# Tuning a nanobody against a secreted Streptomyces protein

The starting design is a nanobody (VHH) modelled against a secreted protein from Streptomyces, of which the sequence here may be a single domain.

Target: MPKFTAGRAVAAAAAAFGLVIAAQGTAPAAPKPIEATFGGHGEWNPDPYGGIPGDSIRACDTTADGWGIEVKLDIGRDGTWDRTASTRGHDSPYCSPWKSGNIKEGTPVSIQVANVSGGVAYPKGSLLLSHA

Starting nanobody: EVKLVESGGGLVQPGGSLRLSCAASGRLSDMDAVGWYRQTPGKQRDLVAGILGESITPYGDSVKGRFTISRDNTKNTVYLQMNSLKPEDTAVYYCAAVRISPETLLLTRYWGQGTQVTVSS

Here is the predicted structure of the unmutated complex.
Amino acid sequence: MPKFTAGRAVAAAAAAFGLVIAAQGTAPAAPKPIEATFGGHGEWNPDPYGGIPGDSIRACDTTADGWGIEVKLDIGRDGTWDRTASTRGHDSPYCSPWKSGNIKEGTPVSIQVANVSGGVAYPKGSLLLSHA
Amino acid sequence: EVKLVESGGGLVQPGGSLRLSCAASGRLSDMDAVGWYRQTPGKQRDLVAGILGESITPYGDSVKGRFTISRDNTKNTVYLQMNSLKPEDTAVYYCAAVRISPETLLLTRYWGQGTQVTVSS
């Protein structure tokens, strides 16, 4: 596959408004939202966009209900969570920092968003299947 | 496919009560979560109350102690009992249900059309 396949984002930060320069190649993709069961969402950013590093996740809590959001990334879809972003310890509204790190291009990933409160996790959230 | 139909909205004075009902066309016992959201103009839908699985019932902080969510699987209906209503509770209330596919783990959310609740003198 070419270096700029589905993740072929060559747009500069000026393309952050989502209208991208398609005439010079593939348009950059904004981070992909992943709905939690309630009260927030996760985000997955496979390629650099608007100053956000590629291969990044974050968690966003949008409802004051005593529950937070956790986002977990499985690199290679091998059943092991490799990276976590969490809103624990913060009042809503709140988005975590982006959790980043290089992943070999084309590597299959899965991202799960869960609702969390204290020692309880409700892991039945949205699952996104993607590639780095 | 699940269709959700809300009823029981209306105009009520501050301090009053309403009970919202949400009738479902599919089996509510098959849903991973059911709940109520509300939306005011210019804002996103906010969780009011939910039932996750069988027993986990999150409530929005502003409604705790005043609102009670319940469901009756034999009537295939979700309820929201709203007591001690305040003008700030004025919104369109939406029923929602969530199914997570056991095969793919993908989440599908179903919404009702909404019912207006207005709390005003």

Residues are numbered sequentially along each chain, not by an antibody scheme. The nanobody's CDR2 and nearby framework sit on target loops bearing Phe38, Ala64, Trp67 and Tyr122. In CDR1, Asp32 pairs with target Lys124. CDR3 lays Ile100, Leu105 and Leu107 along the target from Lys124 to Leu127, while its Arg109 reaches target Glu35.

Every structure and outcome here comes from computer prediction, with nothing measured in an experiment. Each step is compared with the baseline, the best design so far.

## Step 1: L105W

L105W, in CDR3, ranks about level with the starting design. Tryptophan rests against target Leu127 just as leucine does, so the larger ring appears to add nothing useful. Leucine stays.

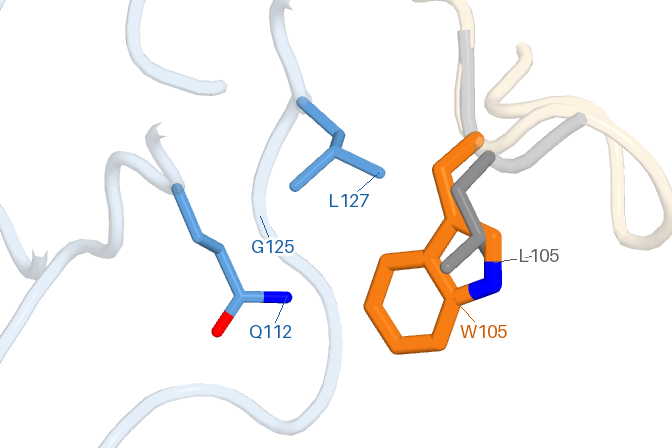
L105W beside target Gln112, Gly125 and Leu127, with the old side chain in gray, the new one in orange and target residues in blue. Only one of the repeated predictions is pictured each time, with dashes for its possible hydrogen bonds; the discussion ignores those that don't recur across predictions.

## Step 2: L105G

L105G, at the same position, ranks higher and becomes the baseline. Side-chain packing against target Leu127 gives way to a hydrogen bond between the two backbones. That target residue lies in a strand, and glycine's small size and flexibility probably let CDR3 approach its main chain in a way that leucine and tryptophan do not. Elsewhere, binder Ile56 gains contact with target Tyr122.

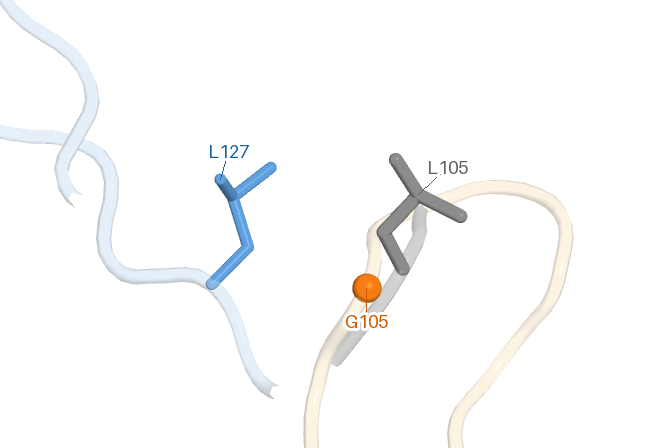
L105G beside target Leu127.

## Step 3: D32F

D32F, in CDR1, ranks far lower. Aspartate lies against target Lys124 and forms a salt bridge with it, whereas the phenylalanine variant cannot be placed reliably on the target. A bulky, neutral ring cannot replace the charge pair, which may explain the drop. Asp32 is kept.

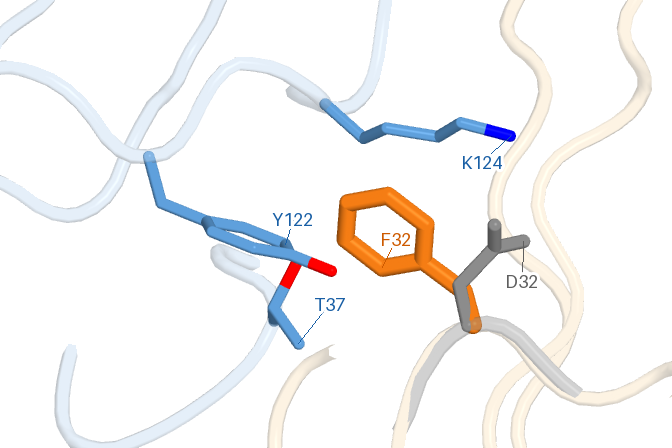
D32F, laid onto the earlier design's pose, with target Thr37, Tyr122 and Lys124.

## Step 4: R109Q

With R109Q in CDR3, the design ranks far below the baseline. Arginine makes a salt bridge to target Glu35 and hydrogen bonds to the backbone of target Ala36 and Thr37. With glutamine, the prediction settles on no dependable arrangement. Glutamine can donate hydrogen bonds, but it probably lacks the reach and charge this site needs, and arginine remains.

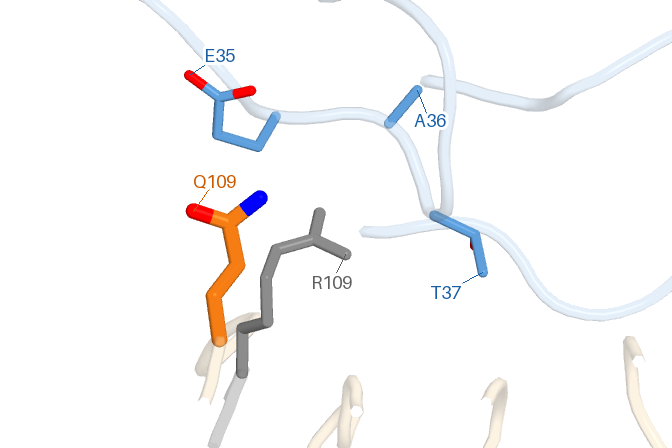
R109Q with target Glu35, Ala36 and Thr37.

## Step 5: V98D

The CDR3 mutation V98D ranks far lower and is dropped. Valine only grazes target Thr37, yet with aspartate the nanobody's placement becomes uncertain. So light a contact does not explain the loss. One possibility is that a charge is costly in this sheltered position or disturbs the base of the loop.

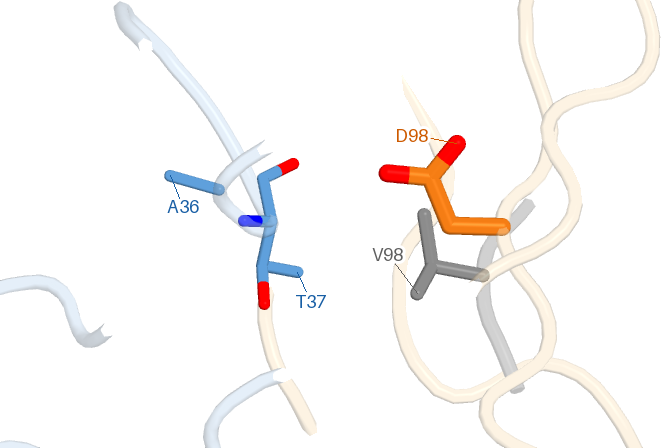
V98D near target Ala36 and Thr37.

## Step 6: G53D

G53D, in CDR2, leaves the ranking essentially unchanged. Glycine's backbone hydrogen bond to target Tyr122 disappears, and aspartate keeps only a glancing contact with that residue. The bond therefore seems dispensable, a reminder that a visible contact need not be an important one. The baseline keeps glycine.

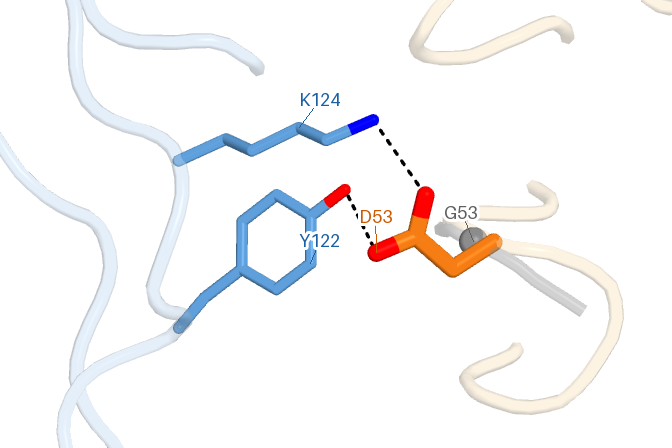
G53D with target Tyr122 and Lys124.

## Step 7: A33N

A33N, in CDR1, ranks lower. Alanine brushes target Thr37, and asparagine brushes both Thr37 and Phe38. Binder Tyr37 also gains a hydrogen bond to the backbone of target Thr37, and binder Leu107 packs against that same residue. These gains do not account for the decline; perhaps the larger polar amide sheds water without finding a partner. Alanine stays.

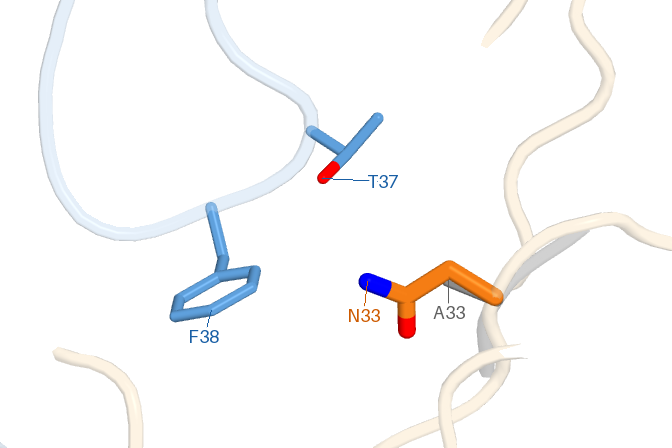
A33N beside target Thr37 and Phe38.

## Step 8: P58A and L106I

Together, P58A in CDR2 and L106I in CDR3 rank about the same as the baseline. Position 58 trades proline's contact with target Phe38 for alanine's with target Trp67, while position 106 loses its faint touch on target Leu127. Binder Ala33 now meets target Phe38, and binder Leu52 meets target Thr37 and Trp67. The packing shifts with no net benefit, and neither mutation is kept.

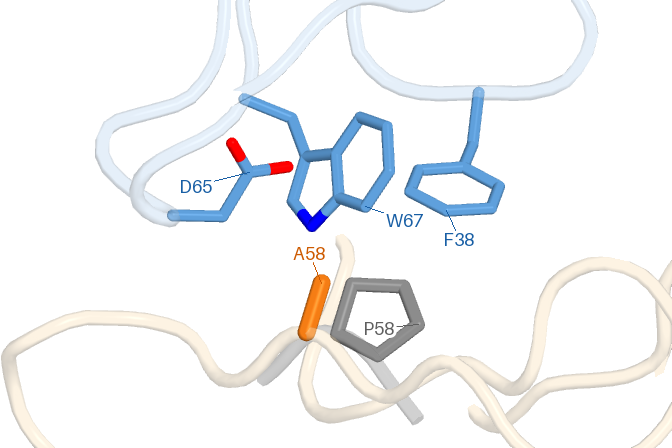
P58A with target Phe38, Asp65 and Trp67.

## Step 9: L107A

Shortening a CDR3 side chain with L107A ranks the design far lower. Leucine packs against Ser126 in a target strand, and the alanine variant has no trustworthy docked position. A methyl group probably leaves too much space unfilled, whether at the interface or in support of the loop. Leu107 is retained.

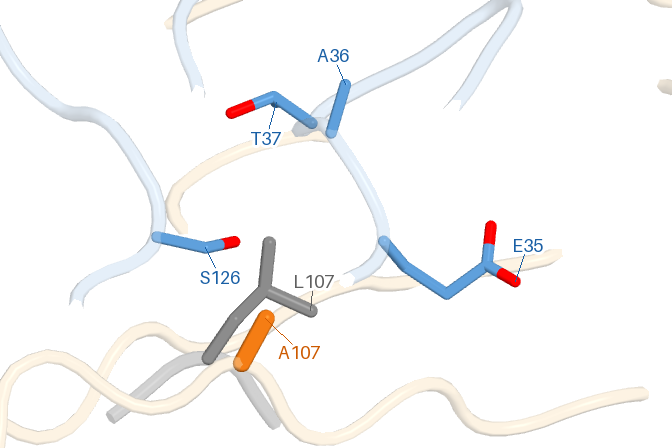
L107A with target Glu35, Ala36, Thr37 and Ser126.

## Step 10: P58I and L106S

The pair P58I and L106S ranks higher, and both mutations enter the baseline. Where proline contacts target Phe38, isoleucine spans target Phe38, Asp65 and Trp67. Binder Ala33 and Tyr37 also settle against target Phe38, and binder Leu52 against target Thr37. Serine at 106, like leucine before it, hardly meets target Leu127. The new contacts cluster on the target's aromatic patch, but this step cannot separate the effects of the two mutations.

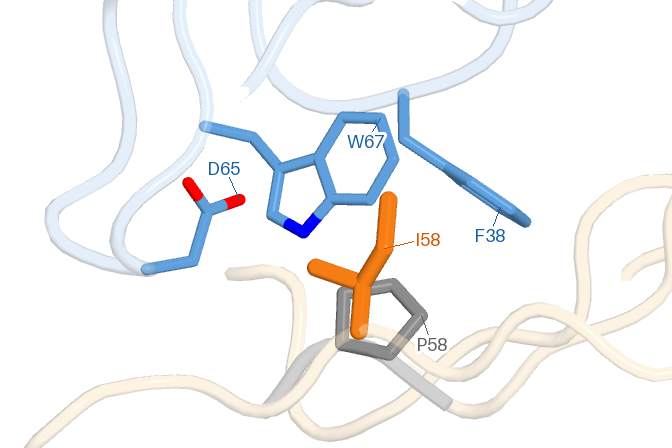
P58I with target Phe38, Asp65 and Trp67.

## Step 11: I58R

I58R ranks higher than the isoleucine design and is carried forward. Arginine preserves the packing against target Phe38 and Trp67 and turns the contact with target Asp65 into a salt bridge. It appears to suit this mixed surface because its long chain can lie along aromatic rings while its positive tip pairs with the neighboring acid.

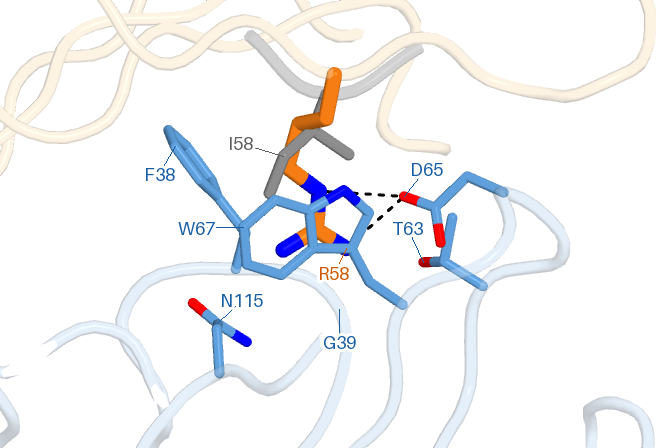
I58R among target Phe38, Gly39, Thr63, Asp65, Trp67 and Asn115.

## Step 12: D32G

D32G ranks far lower, so the baseline holds. Both the packing and the salt bridge with target Lys124 vanish, leaving glycine in marginal contact with target Pro123. Since a large neutral residue and a tiny one both fare badly here, loss of the aspartate's own interactions is a likelier cause than crowding.

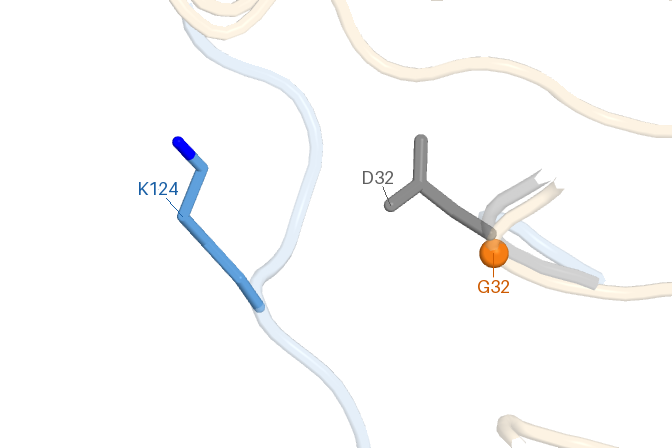
D32G beside target Lys124.

## Step 13: R58P

R58P, which restores the starting residue, ranks far below the baseline. Proline still touches target Phe38 and Trp67 but cannot pair with target Asp65. Binder Ala33 and Tyr37 also lose target Phe38, and binder Leu52 loses target Thr37. Binder Ser106 is still present, which suggests that this surrounding packing depends on position 58. Arginine stays.

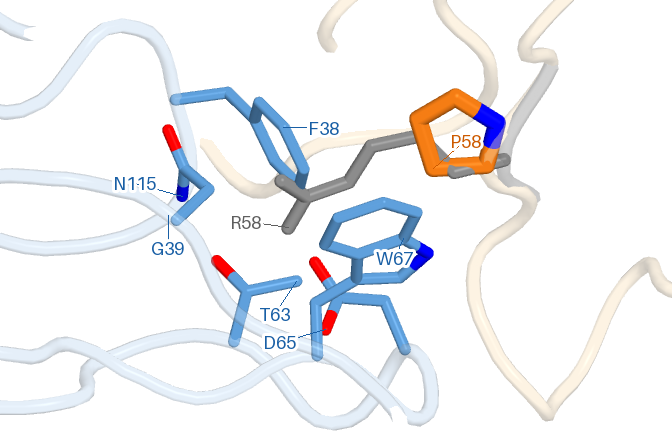
R58P among target Phe38, Gly39, Thr63, Asp65, Trp67 and Asn115.

## Step 14: R109H

The R109H variant ranks far lower and is set aside. Histidine keeps a hydrogen bond to the backbone of target Thr37, but loses the one to target Ala36 and the salt bridge with target Glu35. Shorter than arginine and mostly uncharged at neutral pH, it seems able to do only part of the job.

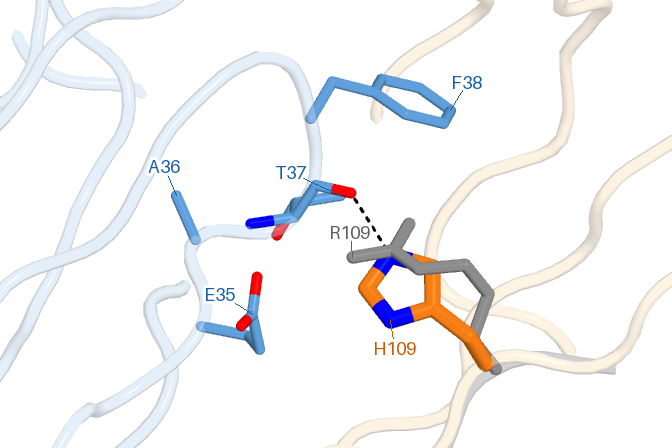
R109H with target Glu35, Ala36, Thr37 and Phe38.

## Step 15: R109S

R109S also ranks far lower. Serine makes no consistent contact with the target, and binder Arg58 loses its packing against target Phe38. Glutamine, histidine and serine are all polar, so polarity alone seems insufficient at this position. Arg109, with both length and charge, remains.

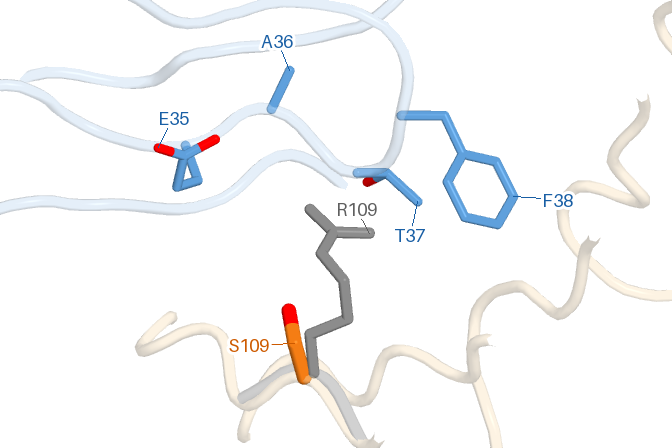
R109S with target Glu35, Ala36, Thr37 and Phe38.

## Step 16: S106M

With S106M, the ranking holds about steady. Methionine, like serine, only skims target Leu127. Swapping a small polar side chain for a long nonpolar one to so little effect suggests that this position lies at the margin of the interface. Serine is kept.

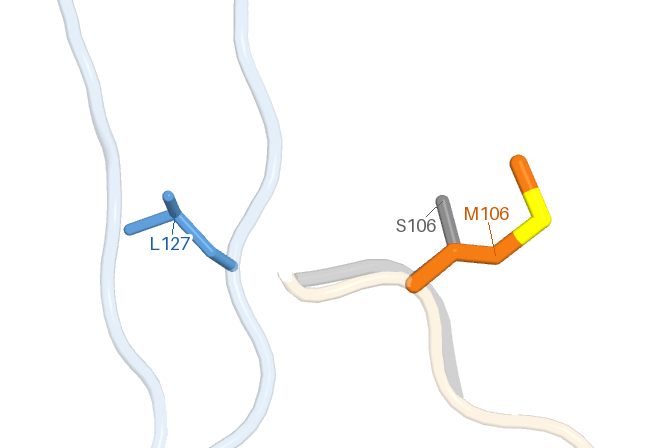
S106M beside target Leu127.

## Step 17: D32N and L52R

Combining D32N in CDR1 with L52R in CDR2 ranks far lower, and neither is adopted. In the baseline, Asp32 pairs with target Lys124, and Leu52 nestles among target Thr37, Phe38, Trp67 and Tyr122. The double mutant yields no reliable model of the complex. Asparagine removes a negative charge, while arginine brings a positive one into a largely aromatic site. Either or both could be responsible.

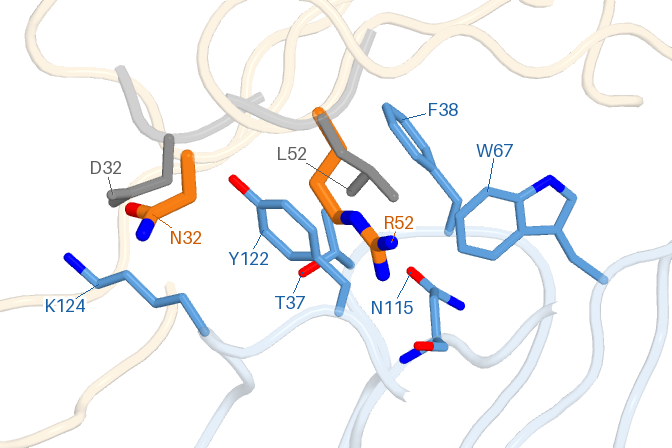
L52R and D32N, laid onto the earlier design's pose, with target Thr37, Phe38, Trp67, Asn115, Tyr122 and Lys124.

## The final design: P58R, L105G and L106S

The best design of the series is the baseline from step 11. It ranks far higher than the start, and its interface is predicted with confidence.

Final nanobody: EVKLVESGGGLVQPGGSLRLSCAASGRLSDMDAVGWYRQTPGKQRDLVAGILGESITRYGDSVKGRFTISRDNTKNTVYLQMNSLKPEDTAVYYCAAVRISPETGSLTRYWGQGTQVTVSS

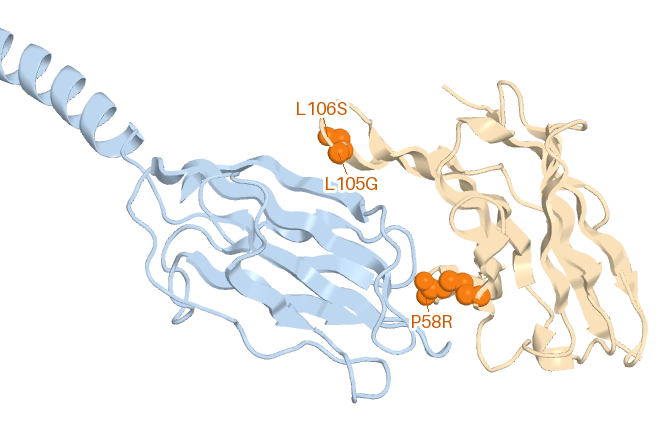
The final complex, with the target in pale blue, the binder in pale orange and the side chains that differ from the start as orange spheres.

## What this target wants from a binder

The predictions favor complementary charges: binder Asp32 against target Lys124, binder Arg58 against target Asp65, and binder Arg109 against target Glu35 and the adjacent backbone. They also favor close packing over target Phe38 and Trp67, supplied in the model by binder Leu52, Arg58 and their neighbors.

In CDR3, the preferred residues are valine at 98, leucine at 107 against target Ser126, and glycine at 105, whose backbone bonds to target Leu127. Binder positions 53 and 106 appear tolerant of the substitutions tried.

The models argue against replacing the charged residues at binder positions 32 and 109, returning 58 to proline, trimming 107 to alanine, or placing aspartate at 98 or asparagine at 33. Arginine at 52 is suspect, though it is never tested alone.